Mutational exploration of a nanobody against an HTH hxlR-type domain-containing protein

The target, an HTH hxlR-type domain-containing protein, is modelled with this sequence: MSKKCPIEYTISLISGKWKIMLIKELSKEPMRYGELLKEIPIISPKVLVQHLRELEKDKLIKREIFPEIPPRVEYSLSDKGRSLYNIFLELRKWGLAEDNEELVECNFCKKCQILL

The starting nanobody has this sequence: QVQLVESGGGLVQAGGSLRLSCAASGFTFSDYEMAWFRRAPGKEREFVAAILWSDGRAYYADSVKGRFTISRDHAKNTVSLQMNSLRPEDTAVYYCAAVDYIPDPFLSEGNYDYWGQGTRVTVSA

In silico complex, binder last:
Amino acid sequence: MSKKCPIEYTISLISGKWKIMLIKELSKEPMRYGELLKEIPIISPKVLVQHLRELEKDKLIKREIFPEIPPRVEYSLSDKGRSLYNIFLELRKWGLAEDNEELVECNFCKKCQILL
Amino acid sequence: QVQLVESGGGLVQAGGSLRLSCAASGFTFSDYEMAWFRRAPGKEREFVAAILWSDGRAYYADSVKGRFTISRDHAKNTVSLQMNSLRPEDTAVYYCAAVDYIPDPFLSEGNYDYWGQGTRVTVSA
Repeated sequence: MSKKCPIEYTISLISGKWKIMLIKELSKEPMRYGELLKEIPIISPKVLVQHLRELEKDKLIKREIFPEIPPRVEYSLSDKGRSLYNIFLELRKWGLAEDNEELVECNFCKKCQILL
Repeated sequence: QVQLVESGGGLVQAGGSLRLSCAASGFTFSDYEMAWFRRAPGKEREFVAAILWSDGRAYYADSVKGRFTISRDHAKNTVSLQMNSLRPEDTAVYYCAAVDYIPDPFLSEGNYDYWGQGTRVTVSA
């Protein structure tokens, strides 16, 4: 196995259009699949499922199935997923320092500060 | 292409046992969440059992809990349904189903993308 830069490894876990948004939503509280679709209405159902699978494979989220009738499925951040908070704060800090008018106010970052 | 082929159906006396098997080609079962559904004559297709991709947890319909066991064999790339203490009410065509990931609702047949053609199980009184 080739050695990998720790920065490359970390970026590989959270890269892509949707993973940061999903981590942000799940930092608030455990959520069901339908609740995630409501919070991110522009994501397609298939793309959401694929990203949930990838995040669980990387151990950043947990999928819990509660033995109700019918069973209830909830998603939440793992401890590993929550430990990304300070990394996200530094990424936001760097981006804001660019003073780029094309950057959009990101409620995601404000909520990250609150929830971690 | 993904293909699912069920086998092991047949005629069995009440109280007997059968083992259904589902073989896959075109994908690896360890990358998918698997389920068994059944359709009795004149009824809608109903959930029987599922086995999860990530931790191998199994879930069962109340009507089969304690009697049926779902399992998978990574070496053979198969999923099985061991059916014990069979009742005439278990008479149905049994279907194997697969999906990348079970989101929510867990038991809906609409969540499964790939289906076998079914294997018939008849339980005589």

The target site combines helical residues (Y33, V49, R53, E56, K57), strand residues (R63, E64, I65, R72, V73, Y75) and loop residues (R32, P67, P70, P71). Numbering is sequential along each chain and follows no antibody scheme, and all mutations are in the binder. Every structure and binding outcome here is computed rather than measured.

The starting design, which has no reliably predicted pose on the target, is the initial running best. The first candidate, E33Q/D100N/D104K, scores below it. It removes one acidic side chain from CDR1 and two from CDR3, and its pose is also too uncertain for contacts to explain the result.

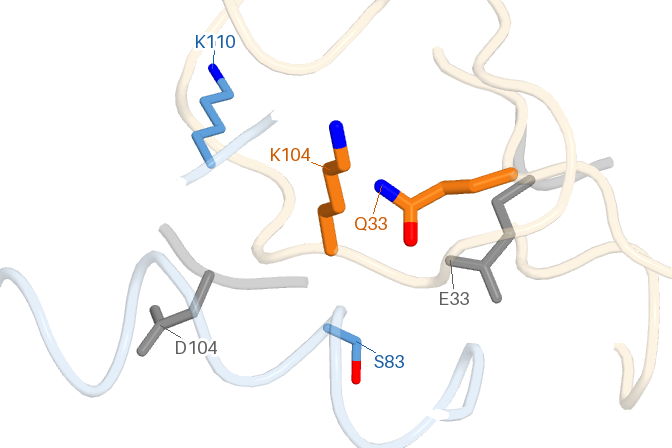
E33Q and D104K with target S83 and K110, the old binder overlaid on the new pose, with old side chains in gray, new ones in orange and target residues in blue. Here and below, any dashes link polar atoms that lie close in one sampled model; the discussion ignores those that don't recur across predictions.

D100W/Y101E ranks worse than the start. It reverses the order of an acid and an aromatic residue in CDR3 without settling the pose.

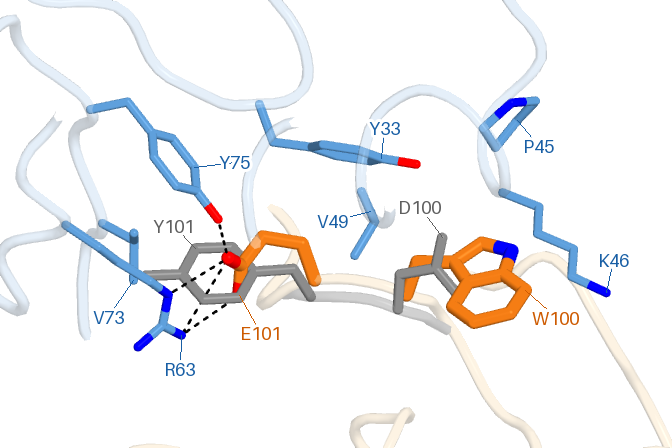
Overlay of D100W/Y101E, with target Y33, V49, R63 and Y75.

With E33Q/L52E/D100W, predicted affinity decreases. CDR1 and CDR3 each lose an acid while CDR2 gains one, and the binder's placement remains uncertain.

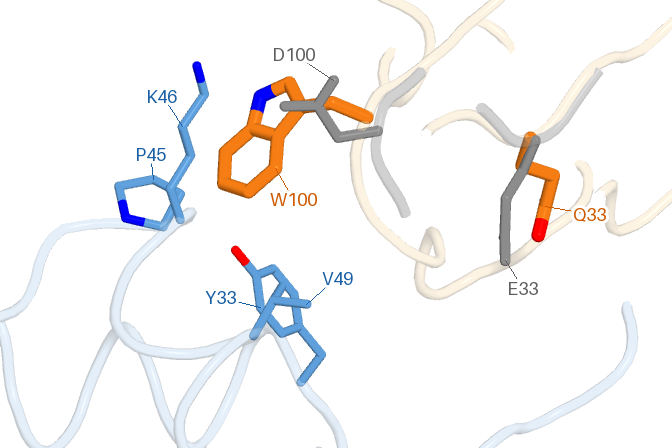
Overlay of E33Q and D100W, with target Y33, P45, K46 and V49.

E33D/L52M/R57S scores about level with the start and is not carried forward. It does adopt a defined pose, in which binder D33 in CDR1 forms a salt bridge with target R63. In CDR2, M52 lies against the hydrophobic target I65, while S57 makes no lasting contact.

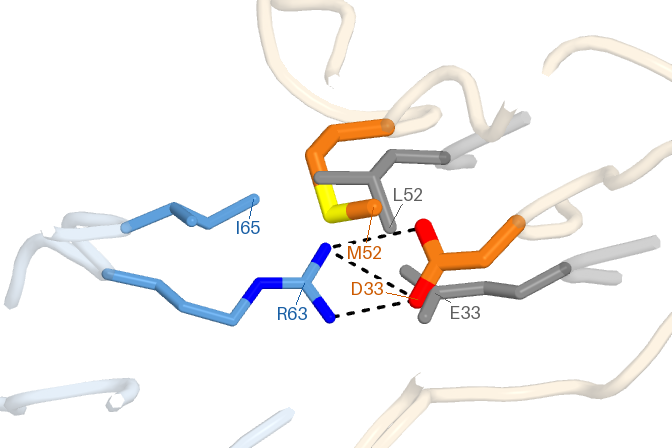
E33D and L52M beside target R63 and I65.

Y101L is expected to be a weaker binder than the start. Leucine keeps this CDR3 position hydrophobic but lacks the ring and hydroxyl, and no dependable pose emerges.

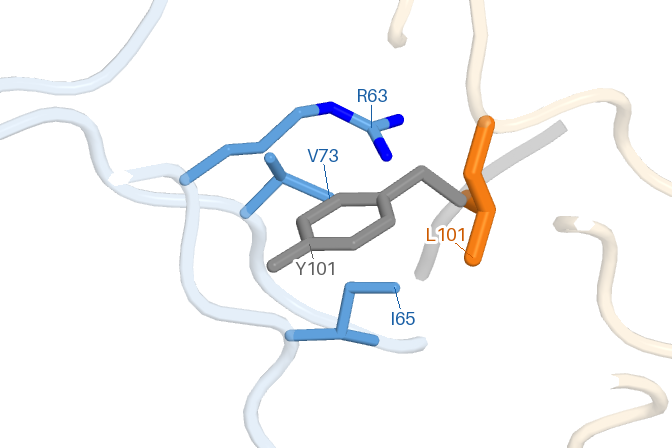
Overlay of Y101L, with target R63, I65 and V73.

Y101E alone scores below the start. With the pose unresolved, the loss cannot be traced to any contact of the new carboxylate.

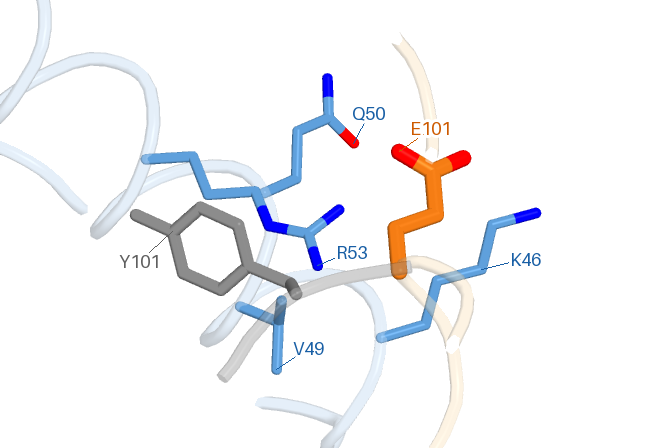
Overlay of Y101E, with target K46, V49, Q50 and R53.

E33N/Y101H/I102V ranks worse than the start. It neutralizes an acid in CDR1 and shrinks two neighbouring CDR3 side chains, again leaving the interface undefined.

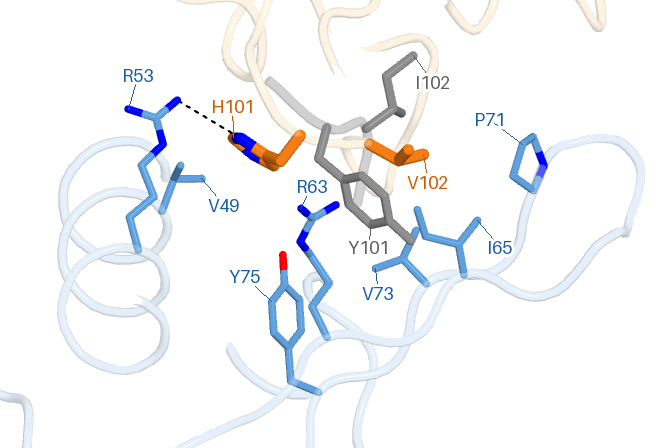
Overlay of Y101H and I102V, with target V49, R53, R63 and I65.

For Y101T/P103M, predicted affinity falls. CDR3 trades an aromatic ring for a small polar group and a rigid proline for flexible methionine, but no trustworthy contacts show which matters.

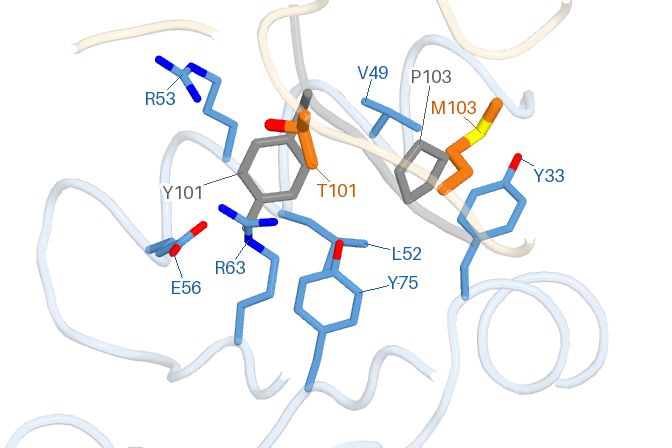
Y101T/P103M beside target Y33, V49, R53 and Y75.

Y101A scores below the start. The side chain is cut back to a methyl group, and the model still cannot place the binder with confidence.

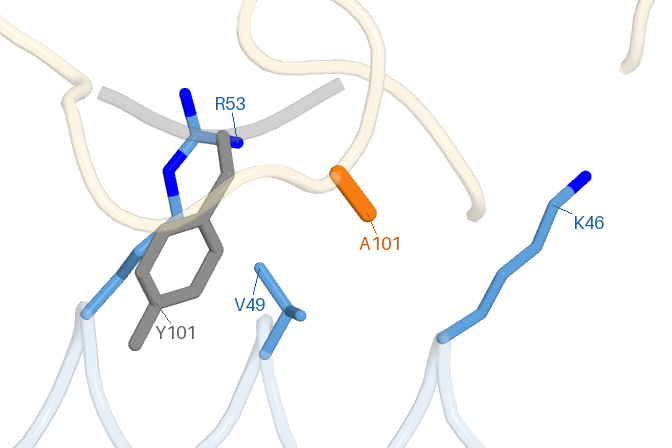
Overlay of Y101A, with target K46, V49 and R53.

W53Q/Y101F is expected to bind more weakly than the start. CDR2 loses an indole and CDR3 a hydroxyl, with the pose still in doubt. Every candidate replacing binder Y101 has so far lost ground, which suggests that the starting loop prefers tyrosine there.

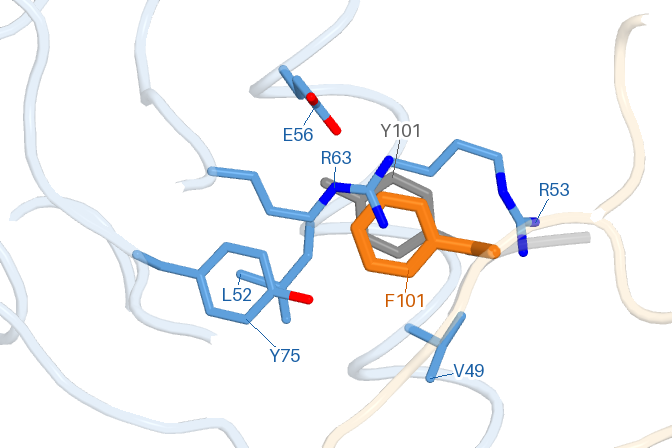
Y101F beside target V49, R53, E56, R63 and Y75.

S54R/R57M/I102W ranks worse than the start. It moves a positive charge within CDR2 and adds bulk to CDR3, without yielding an interpretable interface.

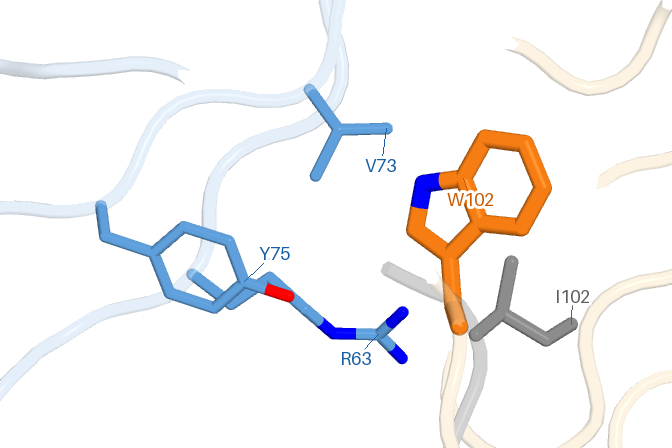
I102W beside target R63, V73 and Y75.

E33D/P103Y/L107V leaves predicted affinity about unchanged, so the start remains the running best. Here the pose is defined: binder D33 pairs with target R63, Y103 in CDR3 rests on target Y33 and V49, and binder V107 meets target P71. Both candidates with defined poses so far share E33D, hinting that aspartate helps locate the binder, although neither isolates it.

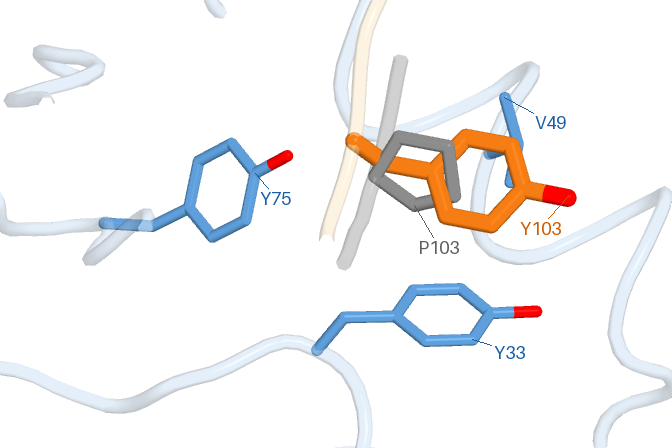
P103Y beside target Y33, V49 and Y75.

D100W/P103L/P105N scores above the start and becomes the running best. All three CDR3 positions now have identifiable partners. Binder W100 lies against target R53, with a backbone hydrogen bond between the two residues. Binder L103 sits on target Y33 and V49 and makes a backbone hydrogen bond to target Y75, while binder N105 touches target P71.

An indole offers a broad face to an arginine, leucine suits a hydrophobic patch, and replacing proline frees the backbone to bend and donate hydrogen bonds. Any of these may contribute, but none can be credited alone, and D100W also appears in two candidates that rank worse.

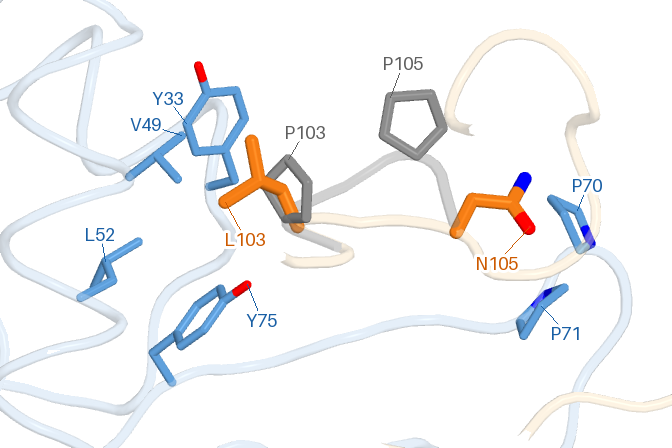
P103L and P105N beside target Y33, V49, P71 and Y75.

Adding E33D to this design increases predicted affinity, and the mutation is kept. Both glutamate and aspartate form the salt bridge with target R63, so the difference is one of reach rather than charge. Elsewhere, binder R57 gives up a hydrogen bond to the backbone of target R63, escapes that residue's like charge and pairs with target E64. Binder Y59 gains contact with target E64 and binder I102 with target I65, while binder L103 loses its hydrogen bond to target Y75. The shorter acid plausibly lets the surrounding loops sit more favorably.

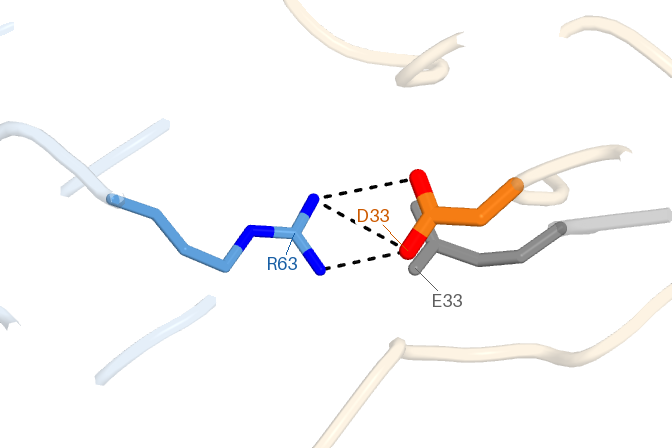
E33D beside target R63.

Y101E/L107A/G110E ranks far worse than the new running best. Before the change, binder Y101 nestles among target V49, L52, R53, R63 and Y75 and hydrogen bonds to target E56. Binder L107 covers target P71, and binder G110 has no steady partner. Afterwards the pose is no longer reliable. Removing two packing side chains together while adding negative charge may be more than CDR3 tolerates.

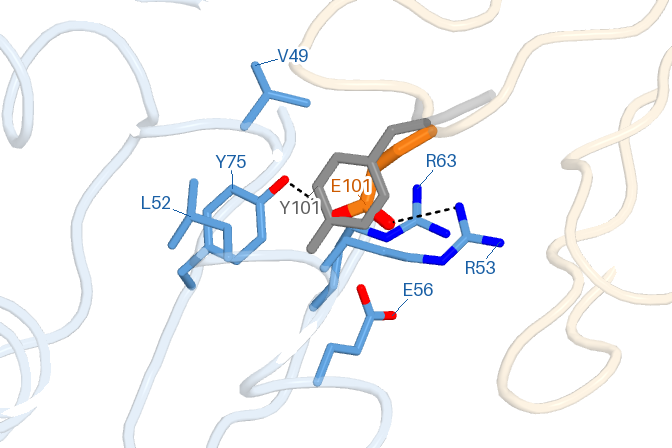
Y101E beside target V49, L52, R53, E56, R63 and Y75.

Y101E/N111E is expected to be a stronger binder than the running best and replaces it. Binder E101 loses the tyrosine's contacts with target V49 and L52 and its hydrogen bond to target E56. It stays against target R53 and R63, however, forming a salt bridge with the latter and a hydrogen bond with target Y75. The nearby arginines may offset its repulsion from target E56. Binder position 111 has no stable contact before or after, so contacts do not explain any part it plays.

The surroundings shift too. Binder W53 meets target E56, binder N105 settles against target P71, and binder R57 returns to the backbone of target R63. Binder R57 and Y59 leave target E64, and binder L52 leaves target R63. Since Y101E scores lower alone in the starting design and in its other combinations, its value probably depends on the rest of the loop.

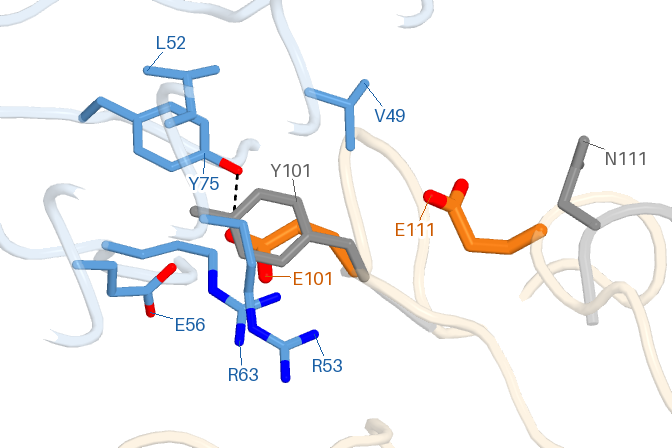
Y101E/N111E, with target R53, E56, R63 and Y75.

E101Y/D104E/F106I scores below the running best and is dropped. The restored tyrosine recovers its earlier contacts at the cost of the salt bridge to target R63. Binder E104 lies against target Y33, whereas the shorter D104 pairs with target R32. Binder I106 still touches target I65 and P67 but, unlike phenylalanine, misses target P71. Gains elsewhere, including a salt bridge from binder R57 to target E56, apparently do not compensate, though the three mutations cannot be judged separately.

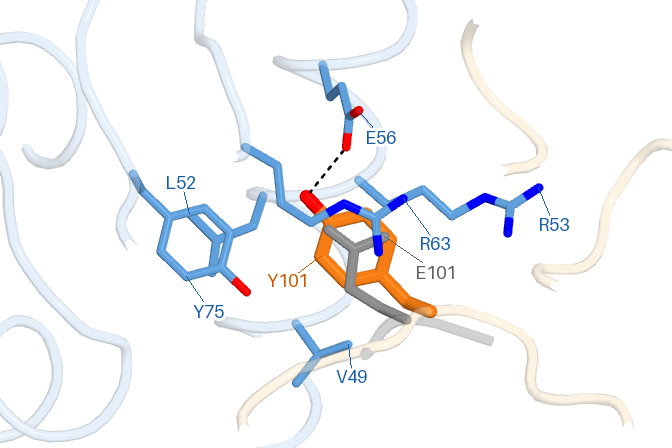
E101Y beside target V49, L52, R53, E56, R63 and Y75.

The best design overall carries E33D/D100W/Y101E/P103L/P105N/N111E. It ranks far better than the start, and its interface is predicted with moderate confidence.

Its sequence is: QVQLVESGGGLVQAGGSLRLSCAASGFTFSDYDMAWFRRAPGKEREFVAAILWSDGRAYYADSVKGRFTISRDHAKNTVSLQMNSLRPEDTAVYYCAAVWEILDNFLSEGEYDYWGQGTRVTVSA

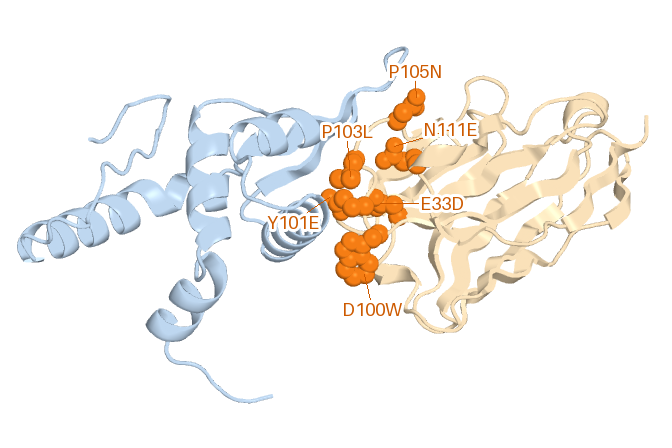
The whole final complex, with the target in pale blue, the binder in pale orange and the side chains that differ from the start as orange spheres.

The predictions favor a binder that meets this target's arginines with well-placed acids and covers the hydrophobic patches beside them, chiefly through CDR3. Target R63 is central, receiving salt bridges from binder D33 and E101 and a backbone hydrogen bond from binder I102. Aspartate at binder position 33 is the only improvement isolated by a single mutation. Binder D104 pairs with target R32, while the broad rings of binder W53 and W100 lie against target R53. The modelled hydrophobic contacts use leucine at binder position 103 for target Y33 and V49, binder L52 and Y59 for target I65, and binder F106 and L107 for the target loop around P71.

The predictions disfavor replacing binder Y101 in the starting loop, and support glutamate there only alongside the other retained mutations. They also caution against shrinking binder F106 or L107 or lengthening D104, although each of these warnings comes from a candidate with several mutations.